User: A tryptophan on a beta strand anchors the binding site of this target, a minor tail protein from unclassified Caudoviricetes.

The target sequence is: MAALTTKVLSDDGSAPTLAAANATDTAQVGNGLNTFLVYRNTGSAGSATATITPPGKTSYGVNLPPKTITVPTSGEAWVPLRREYADETGRASITHAGAGLGDLKVAVVRVG

The starting minibinder is: MSRREQARLVVEVFGGEGYPSGPDADLIRRQARRAAEVALRPEEEWSEEDRDRLAIFRALLRLAVRIARRRHHQ

Backbone model:
Amino acid sequence: MAALTTKVLSDDGSAPTLAAANATDTAQVGNGLNTFLVYRNTGSAGSATATITPPGKTSYGVNLPPKTITVPTSGEAWVPLRREYADETGRASITHAGAGLGDLKVAVVRVG
Amino acid sequence: MSRREQARLVVEVFGGEGYPSGPDADLIRRQARRAAEVALRPEEEWSEEDRDRLAIFRALLRLAVRIARRRHHQ
């Protein structure tokens, strides 16, 4: 499990660097409007998945649905980090799986 | 600013000559273009799947406006 560091996409135009995803990672959600998980699947072994498990329940007491994203071979994805994903410390929990996990790269990017 | 003007600004700022090159930067360019394409569709055509793309667009737009303002003051 790793706590991913937030990379800032600032007005100086710098680009964030993606690094190998772990089987489990955490990420700071921030204000829920401008922070994103950014993925690339760099290989050909297969798809990788990312699943965010929200910690809370609906007003009816049912677990909030997990968010699942599939990143195909040679594919990419940007996933908004929403407030409902955050635990009491403000972090989302993400699990990664699939044949492409060994080729999956990730960054947490705050835009602005 | 109209939605067309907003989309054009996002693509121009992140696809323009001043933005860095490289595979991580190209990822930003591709996402900016994809998000702008969704933002340009009529609102009645927006699906629940588009929700994430629109969130990306709004965030990129806020940054693009700030970049554009800085360029005008130089």
């Amino acid at each position: 499990m790793a706590a991913l560091t937030t990379k800032v996409l600032s007005d100086d135009g710098s680009a964030p660097t993606l690094a190998a995803a772990n089987a489990t990672d955490t990420a700071q959600v921030g204000n829920g409007l401008n922070t994103f998980l950014v993925y690339r699947n760099t290989g050909s072994a297969g798809s990788a998945t990312a699943t965010i498990t929200p910690p809370g329940k609906t007003s009816y007491g049912v677990n909030l649905p997990p968010k699942t994203i599939t990143v195909p071979t040679s594919g990419e994805a940007w996933v908004p980090l929403r407030r409902e994903y955050a635990d009491e410390t403000g972090r989302a929990s993400i699990t990664h799986a699939g044949a492409g996990l060994g080729d999956l790269k990730v960054a947490v990017v705050r835009v602005g | 600013m109209s939605r067309r003007e907003q989309a054009r600004l996002v693509v121009e700022v992140f696809g323009g000559e001043g933005y860095p090159s490289g595979p991580d930067a190209d990822l930003i360019r591709r996402q900016a273009r994809r998000a702008a394409e969704v933002a340009l569709r009529p609102e009645e055509e927006w699906s629940e799947e588009d929700r994430d793309r629109l969130a990306i667009f709004r965030a990129l737009l806020r940054l693009a406006v700030r970049i554009a303002r800085r360029r005008h003051h130089q």

How does the binder sit?

Expert: Its second and third helices flank that residue, the target's Trp78. All the complexes here are models, and the binding outcomes are predictions drawn from them, with nothing measured.

User: The first trial is I56V. The binder's Ile56 rests against the target's Phe36 and Trp78. What happens?

Expert: Predicted affinity is higher, so this becomes the running best. Valine keeps both aromatic partners, and the binder's Ser21 gains hydrogen bonds to the target backbone at Gly13 and Ala15. The smaller side chain may let the binder settle differently.

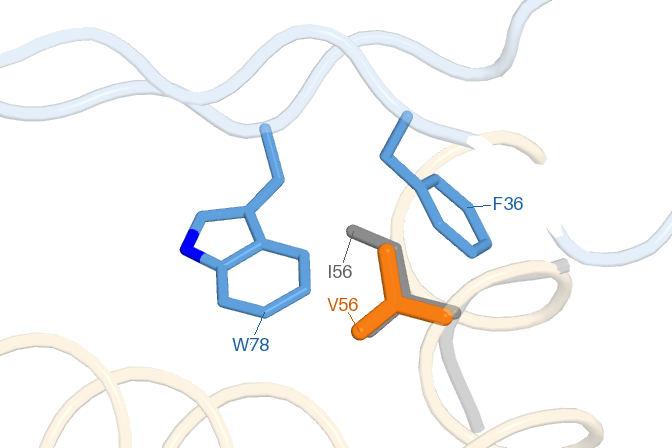
I56V beside the target's Phe36 and Trp78, with the old side chain gray, the new one orange and target residues blue. Here and below, any dashes link polar atoms that lie close in one sampled model; the description keeps to bonds found in a majority of the models.

User: What about L27Q/R51E? The binder's Leu27 lies against the target's Val38, Arg40, Glu76 and Trp78, while Arg51 currently has no stable partner.

Expert: The pair is predicted to improve binding, and both are carried forward. Gln27 hydrogen-bonds to the target's Arg40 and Tyr39 backbone while staying against Glu76. Glu51 only grazes the target's Arg82. An amide plausibly suits this polar strand edge, but the trial cannot divide the credit.

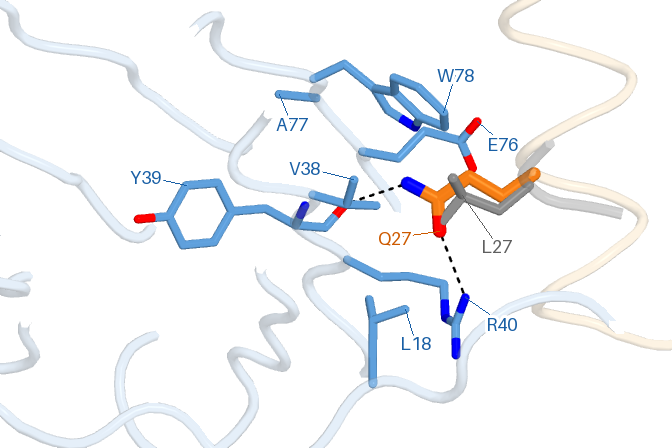
L27Q near the target's Tyr39, Arg40 and Glu76.

User: The binder's Arg70 has no consistent target contact in this design. How does R70H fare?

Expert: Predicted affinity is about the same, and the running best stands. His70 just brushes the target's Asp11, so probably neither side chain contributes much here.

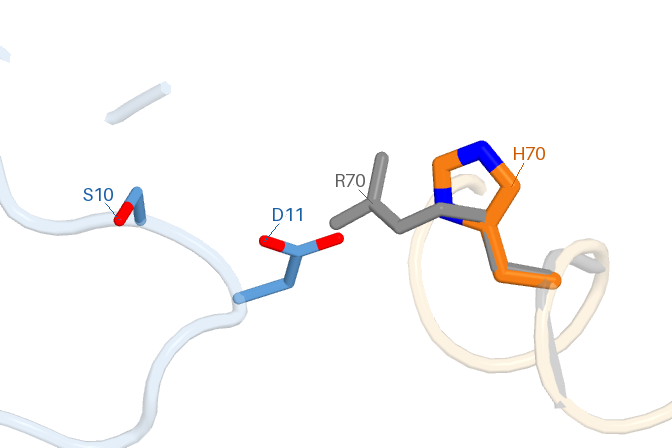
R70H near the target's Ser10 and Asp11.

User: And Q27F, replacing the glutamine that bonds to the target's Tyr39 and Arg40 and touches Glu76?

Expert: It is predicted to be very harmful and is dropped. Phenylalanine lies against the target's Val38, Glu76 and Trp78, but its ring cannot supply the amide's hydrogen bonds, which likely explains the loss.

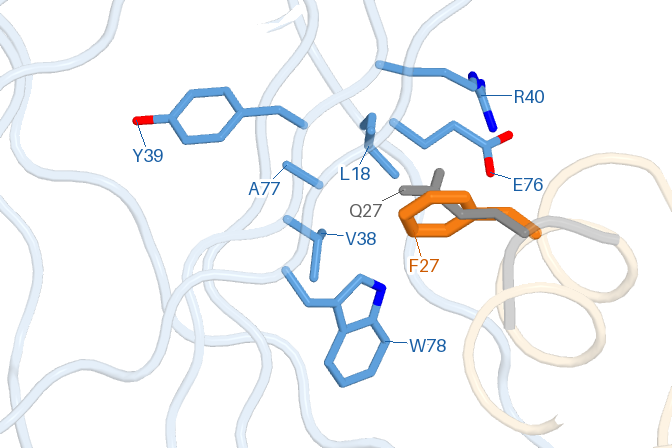
Q27F among the target's Val38, Tyr39, Arg40, Glu76 and Trp78.

User: Q27W replaces that same hydrogen-bonding glutamine with a larger ring. What does it do?

Expert: Predicted affinity is far lower, so Gln27 stays. Tryptophan reaches the target's Leu18, Val38, Arg40 and Trp78 without restoring the bonds to Tyr39 and Arg40. Broad contact seems a poor trade for well-placed polar bonds.

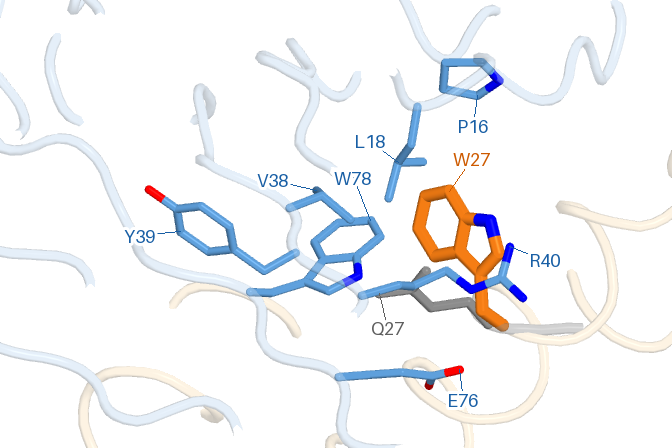
Q27W among the target's Leu18, Val38, Arg40 and Trp78.

User: What about E51D, where the binder's Glu51 skims the target's Arg82?

Expert: The substitution is predicted to be harmless, though with no gain it is not kept. Aspartate has the same charge and similarly faint contact, so length appears unimportant.

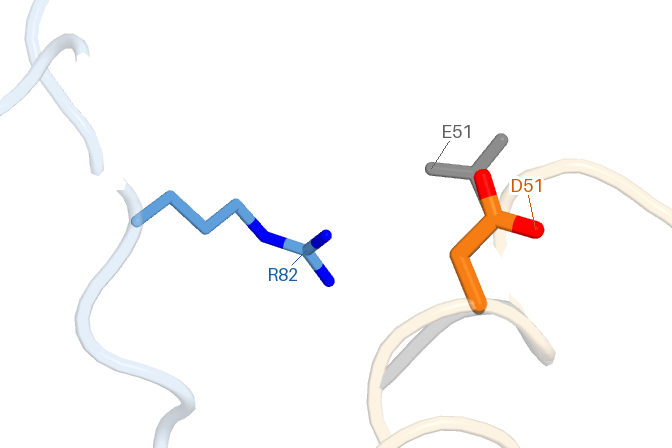
E51D near the target's Arg82.

User: The binder's Ala59 nestles against the target's Asn34, Phe36 and Val111. What does A59G do?

Expert: It is predicted to impair binding, and alanine stays. Glycine retains only a faint touch on Val111. The missing methyl probably leaves a small hollow unfilled, and glycine also tends to destabilize helices.

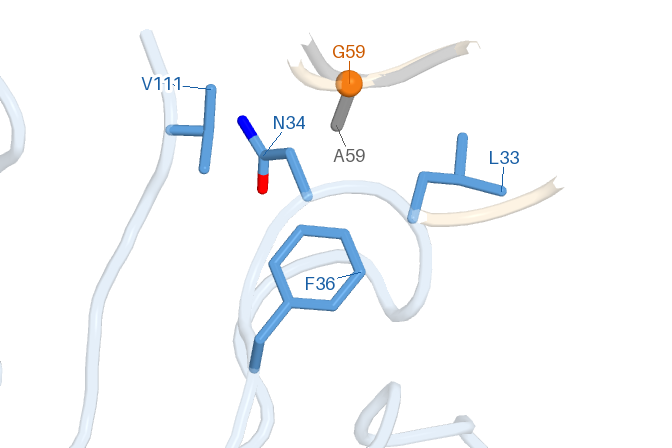
A59G beside the target's Asn34, Phe36 and Val111.

User: Consider Q27N/D52W. The binder's Gln27 bonds to the target's Tyr39 and Arg40, and Asp52 forms salt bridges with Lys67 and Arg82 while touching Pro80.

Expert: Predicted affinity is much lower, and neither is kept. The shorter Asn27 still touches the target's Glu76 but bonds to Trp78 instead of its former partners. Trp52 lies against the target's Ile69, Val79 and Pro80, without the salt bridges. Either loss could be responsible.

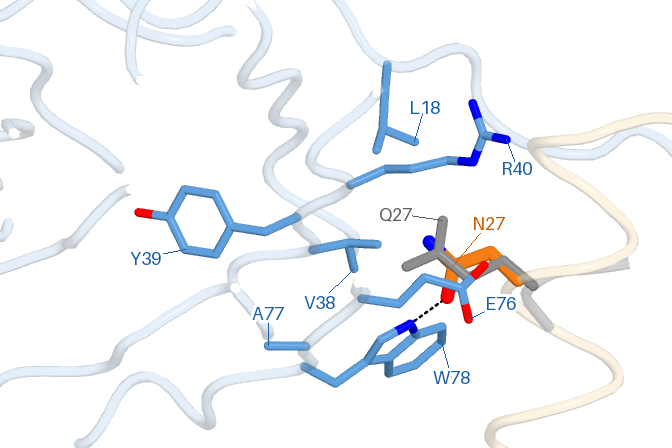
Q27N near the target's Tyr39, Arg40, Glu76 and Trp78.

User: How about P20F? The binder's Pro20 sits in a loop, scarcely reaching the target's Gly13.

Expert: Predicted affinity is essentially unchanged, so proline remains. Phe20 meets the target's Leu9, Gly13 and Ala15, and neighboring binder residues gain hydrogen bonds to the target backbone. These contacts do not explain the lack of benefit.

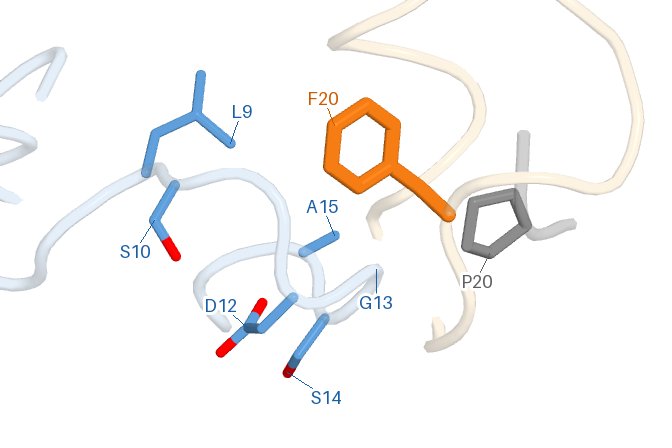
P20F beside the target's Leu9, Gly13 and Ala15.

User: In Q31M/L63I, the binder's Gln31 starts out bonded to the target's Glu76 and resting on Trp78. Leu63 touches the target's Leu9, Ser10, Val111 and Gly112. What follows?

Expert: Together they are predicted to be harmless, without displacing the running best. Met31 keeps Trp78, and Ile63 keeps Leu9 and Val111. Preserving the hydrophobic contacts may be enough, although added target contacts from the binder's Tyr19 could mask a cost.

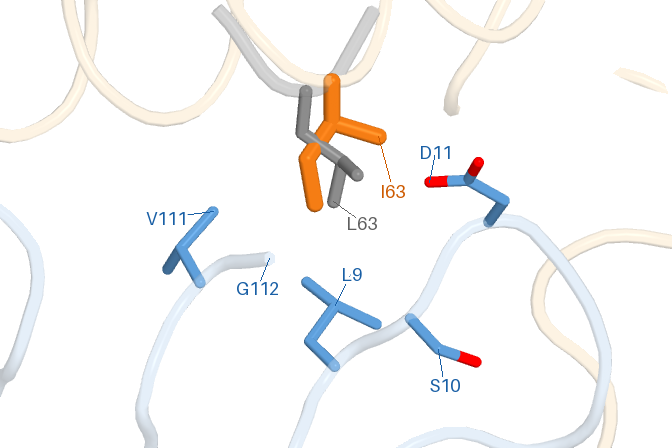
L63I near the target's Leu9, Ser10, Val111 and Gly112.

User: What about A59F, at the alanine facing the target's Asn34, Phe36 and Val111?

Expert: That is predicted to impair binding severely and is discarded. The ring adds the target's Leu33, Thr35 and Pro80, but the binder's Ile28 loses the target's Leu9, and Leu63 loses Gly112. Taken with glycine, this suggests room for a methyl, with a ring pushing the binder out of position.

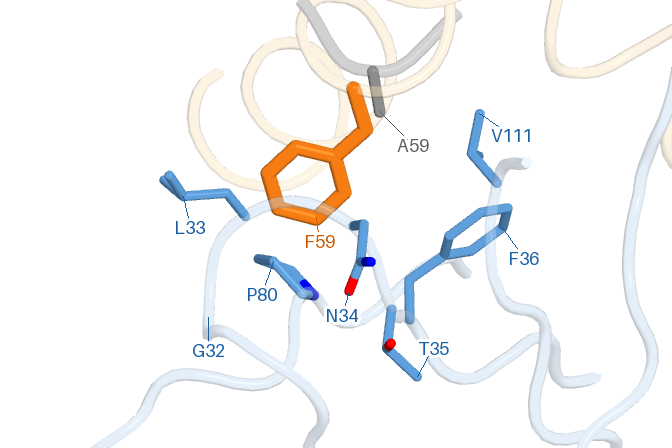
A59F among the target's Leu33, Asn34, Thr35, Phe36, Pro80 and Val111.

User: The binder's Phe14, on its first helix, makes only glancing contact with the target's Leu9. What does F14E do?

Expert: Predicted affinity is far lower, and phenylalanine stays. The variant has no reliably modeled binding position, so its contacts cannot be read. Phe14 may support the binder's own hydrophobic core, where a charge would be costly.

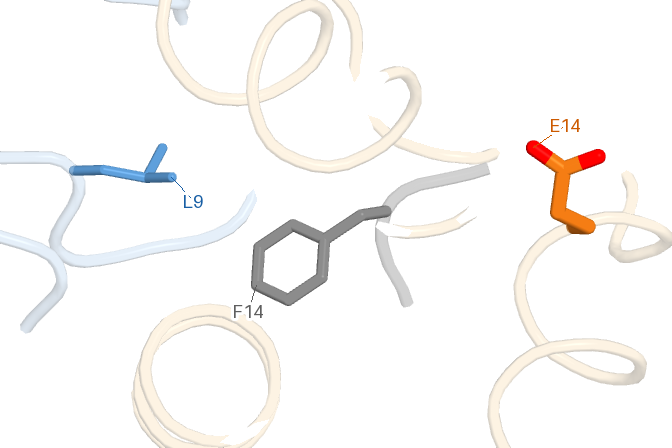
F14E near the target's Leu9, with the variant overlaid on the earlier design's pose.

User: And A25I/D52M? The binder's Ala25 grazes the target's Ala15, while Asp52 pairs with the target's Lys67 and Arg82 beside Pro80.

Expert: The combination is predicted to be very harmful and is set aside. Ile25 still only grazes Ala15. Met52 touches Lys67 and Pro80 but cannot form salt bridges. That loss is the likelier cause, though position 52 is never changed alone.

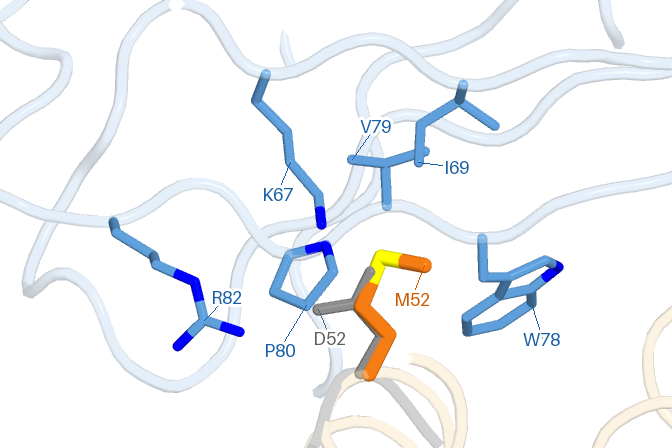
D52M beside the target's Lys67, Pro80 and Arg82.

User: Q27F/Q31L replaces the binder glutamine bonded to the target's Tyr39 and Arg40, and the one contacting Glu76 and Trp78. How does it fare?

Expert: Predicted affinity is much lower, leaving the running best in place. Both new side chains touch the target's Trp78, and Phe27 also meets Val38 and Glu76, but the glutamines' hydrogen bonds vanish. Q27F alone carries a large predicted penalty, so Leu31 need not be at fault.

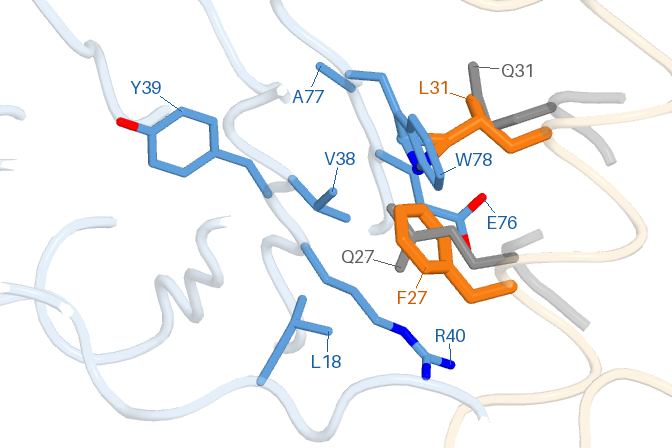
Q27F/Q31L near the target's Val38, Arg40, Glu76 and Trp78.

User: What about R53E? The binder's Arg53 has no lasting contact with the target.

Expert: It is predicted to be helpful and joins the running best. Glu53 has no lasting contact either, although the binder's Leu60 now meets the target's Val111. Direct contacts do not explain the gain. The charge reversal might suit the target's Lys67 and Arg82 at a distance, or ease repulsion within this arginine-rich binder.

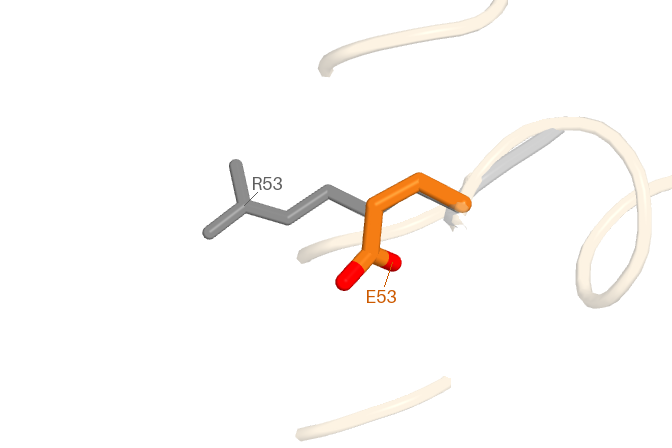
R53E, with no target residue close enough to draw.

User: Now take P20Q/L60D. The binder's Pro20 brushes the target's Gly13, and Leu60 rests on the target's Val111.

Expert: These are predicted to impair binding greatly, and neither is retained. The modeling yields no dependable placement for the binder. Burying aspartate in a hydrophobic region is a plausible cause, especially as position 20 tolerates phenylalanine, but the effects are not separated.

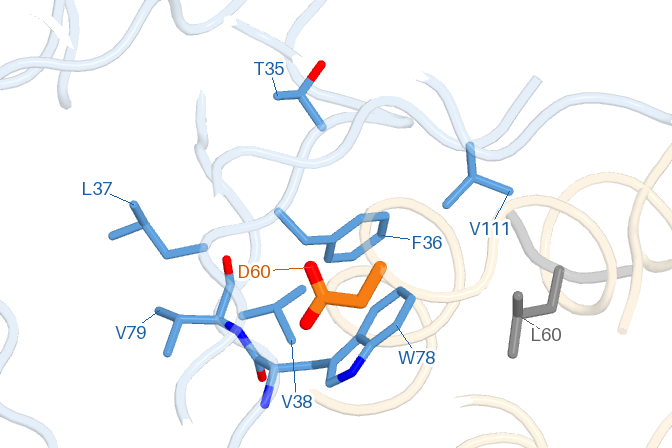
L60D near the target's Phe36, Trp78 and Val111, with the variant overlaid on the earlier design's pose.

User: What does Q27F do with Glu53 present? The binder's Gln27 still bonds to the target's Tyr39 and Arg40 and touches Glu76.

Expert: Predicted affinity is lower, by less than before, and glutamine stays. The ring meets the target's Pro16, Leu18, Val38 and Trp78. Gln27's hydrogen bonds disappear, as does the bond from the binder's Pro23 backbone to Arg40, again suggesting that this edge favors polar partners.

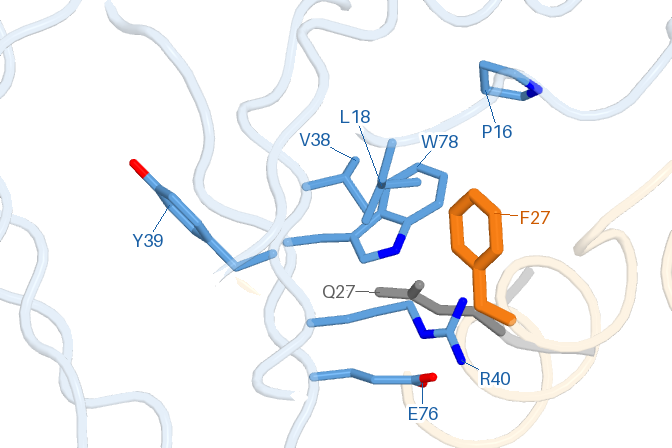
Q27F among the target's Pro16, Leu18, Val38, Arg40 and Trp78.

User: Which design is best overall?

Expert: The one carrying L27Q/R51E/R53E/I56V. Its predicted affinity is far higher than the starting design's, and its interface is modeled with confidence.

Its sequence is: MSRREQARLVVEVFGGEGYPSGPDADQIRRQARRAAEVALRPEEEWSEEDEDELAVFRALLRLAVRIARRRHHQ

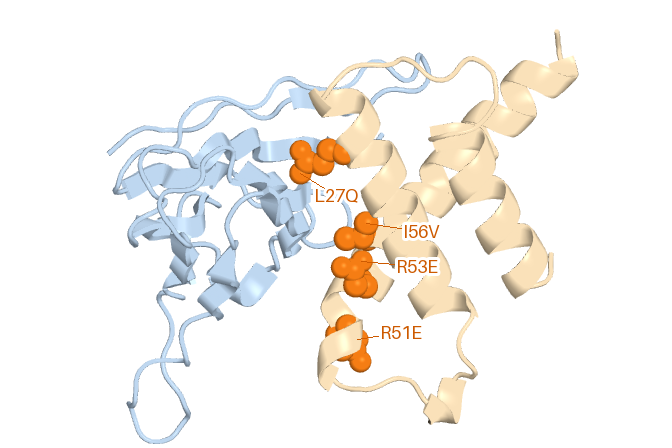
The final complex, with the target pale blue, the binder pale orange and side chains differing from the start as orange spheres.

User: What does this target want from a binder?

Expert: The predictions favor a closely fitted hydrophobic center with polar partners around it. On the binder, that means valine at 56 against the target's Phe36 and Trp78, and alanine at 59 beside Asn34, Phe36 and Val111. Hydrophobic residues at 28, 60 and 63 cover the target's Leu9 and Val111, and phenylalanine at 14 may support the fold.

At the edges, they favor binder Gln27 for the target's Tyr39 backbone and Arg40, and probably Asp52 for Lys67 and Arg82. In the final model, binder Asp24 also pairs with the target's Arg40, Arg30 and Arg34 with Glu76, and Arg70 with Asp11. Glutamate is preferred to arginine at 53, while positions 20, 31, 51 and 70 tolerate the alternatives seen in the neutral trials.

The predictions argue against aromatic rings at 27 or 59, glycine at 59 and glutamate at 14. Less certainly, because they appear only in paired substitutions, they also disfavor hydrophobic replacements at 52 and aspartate at 60.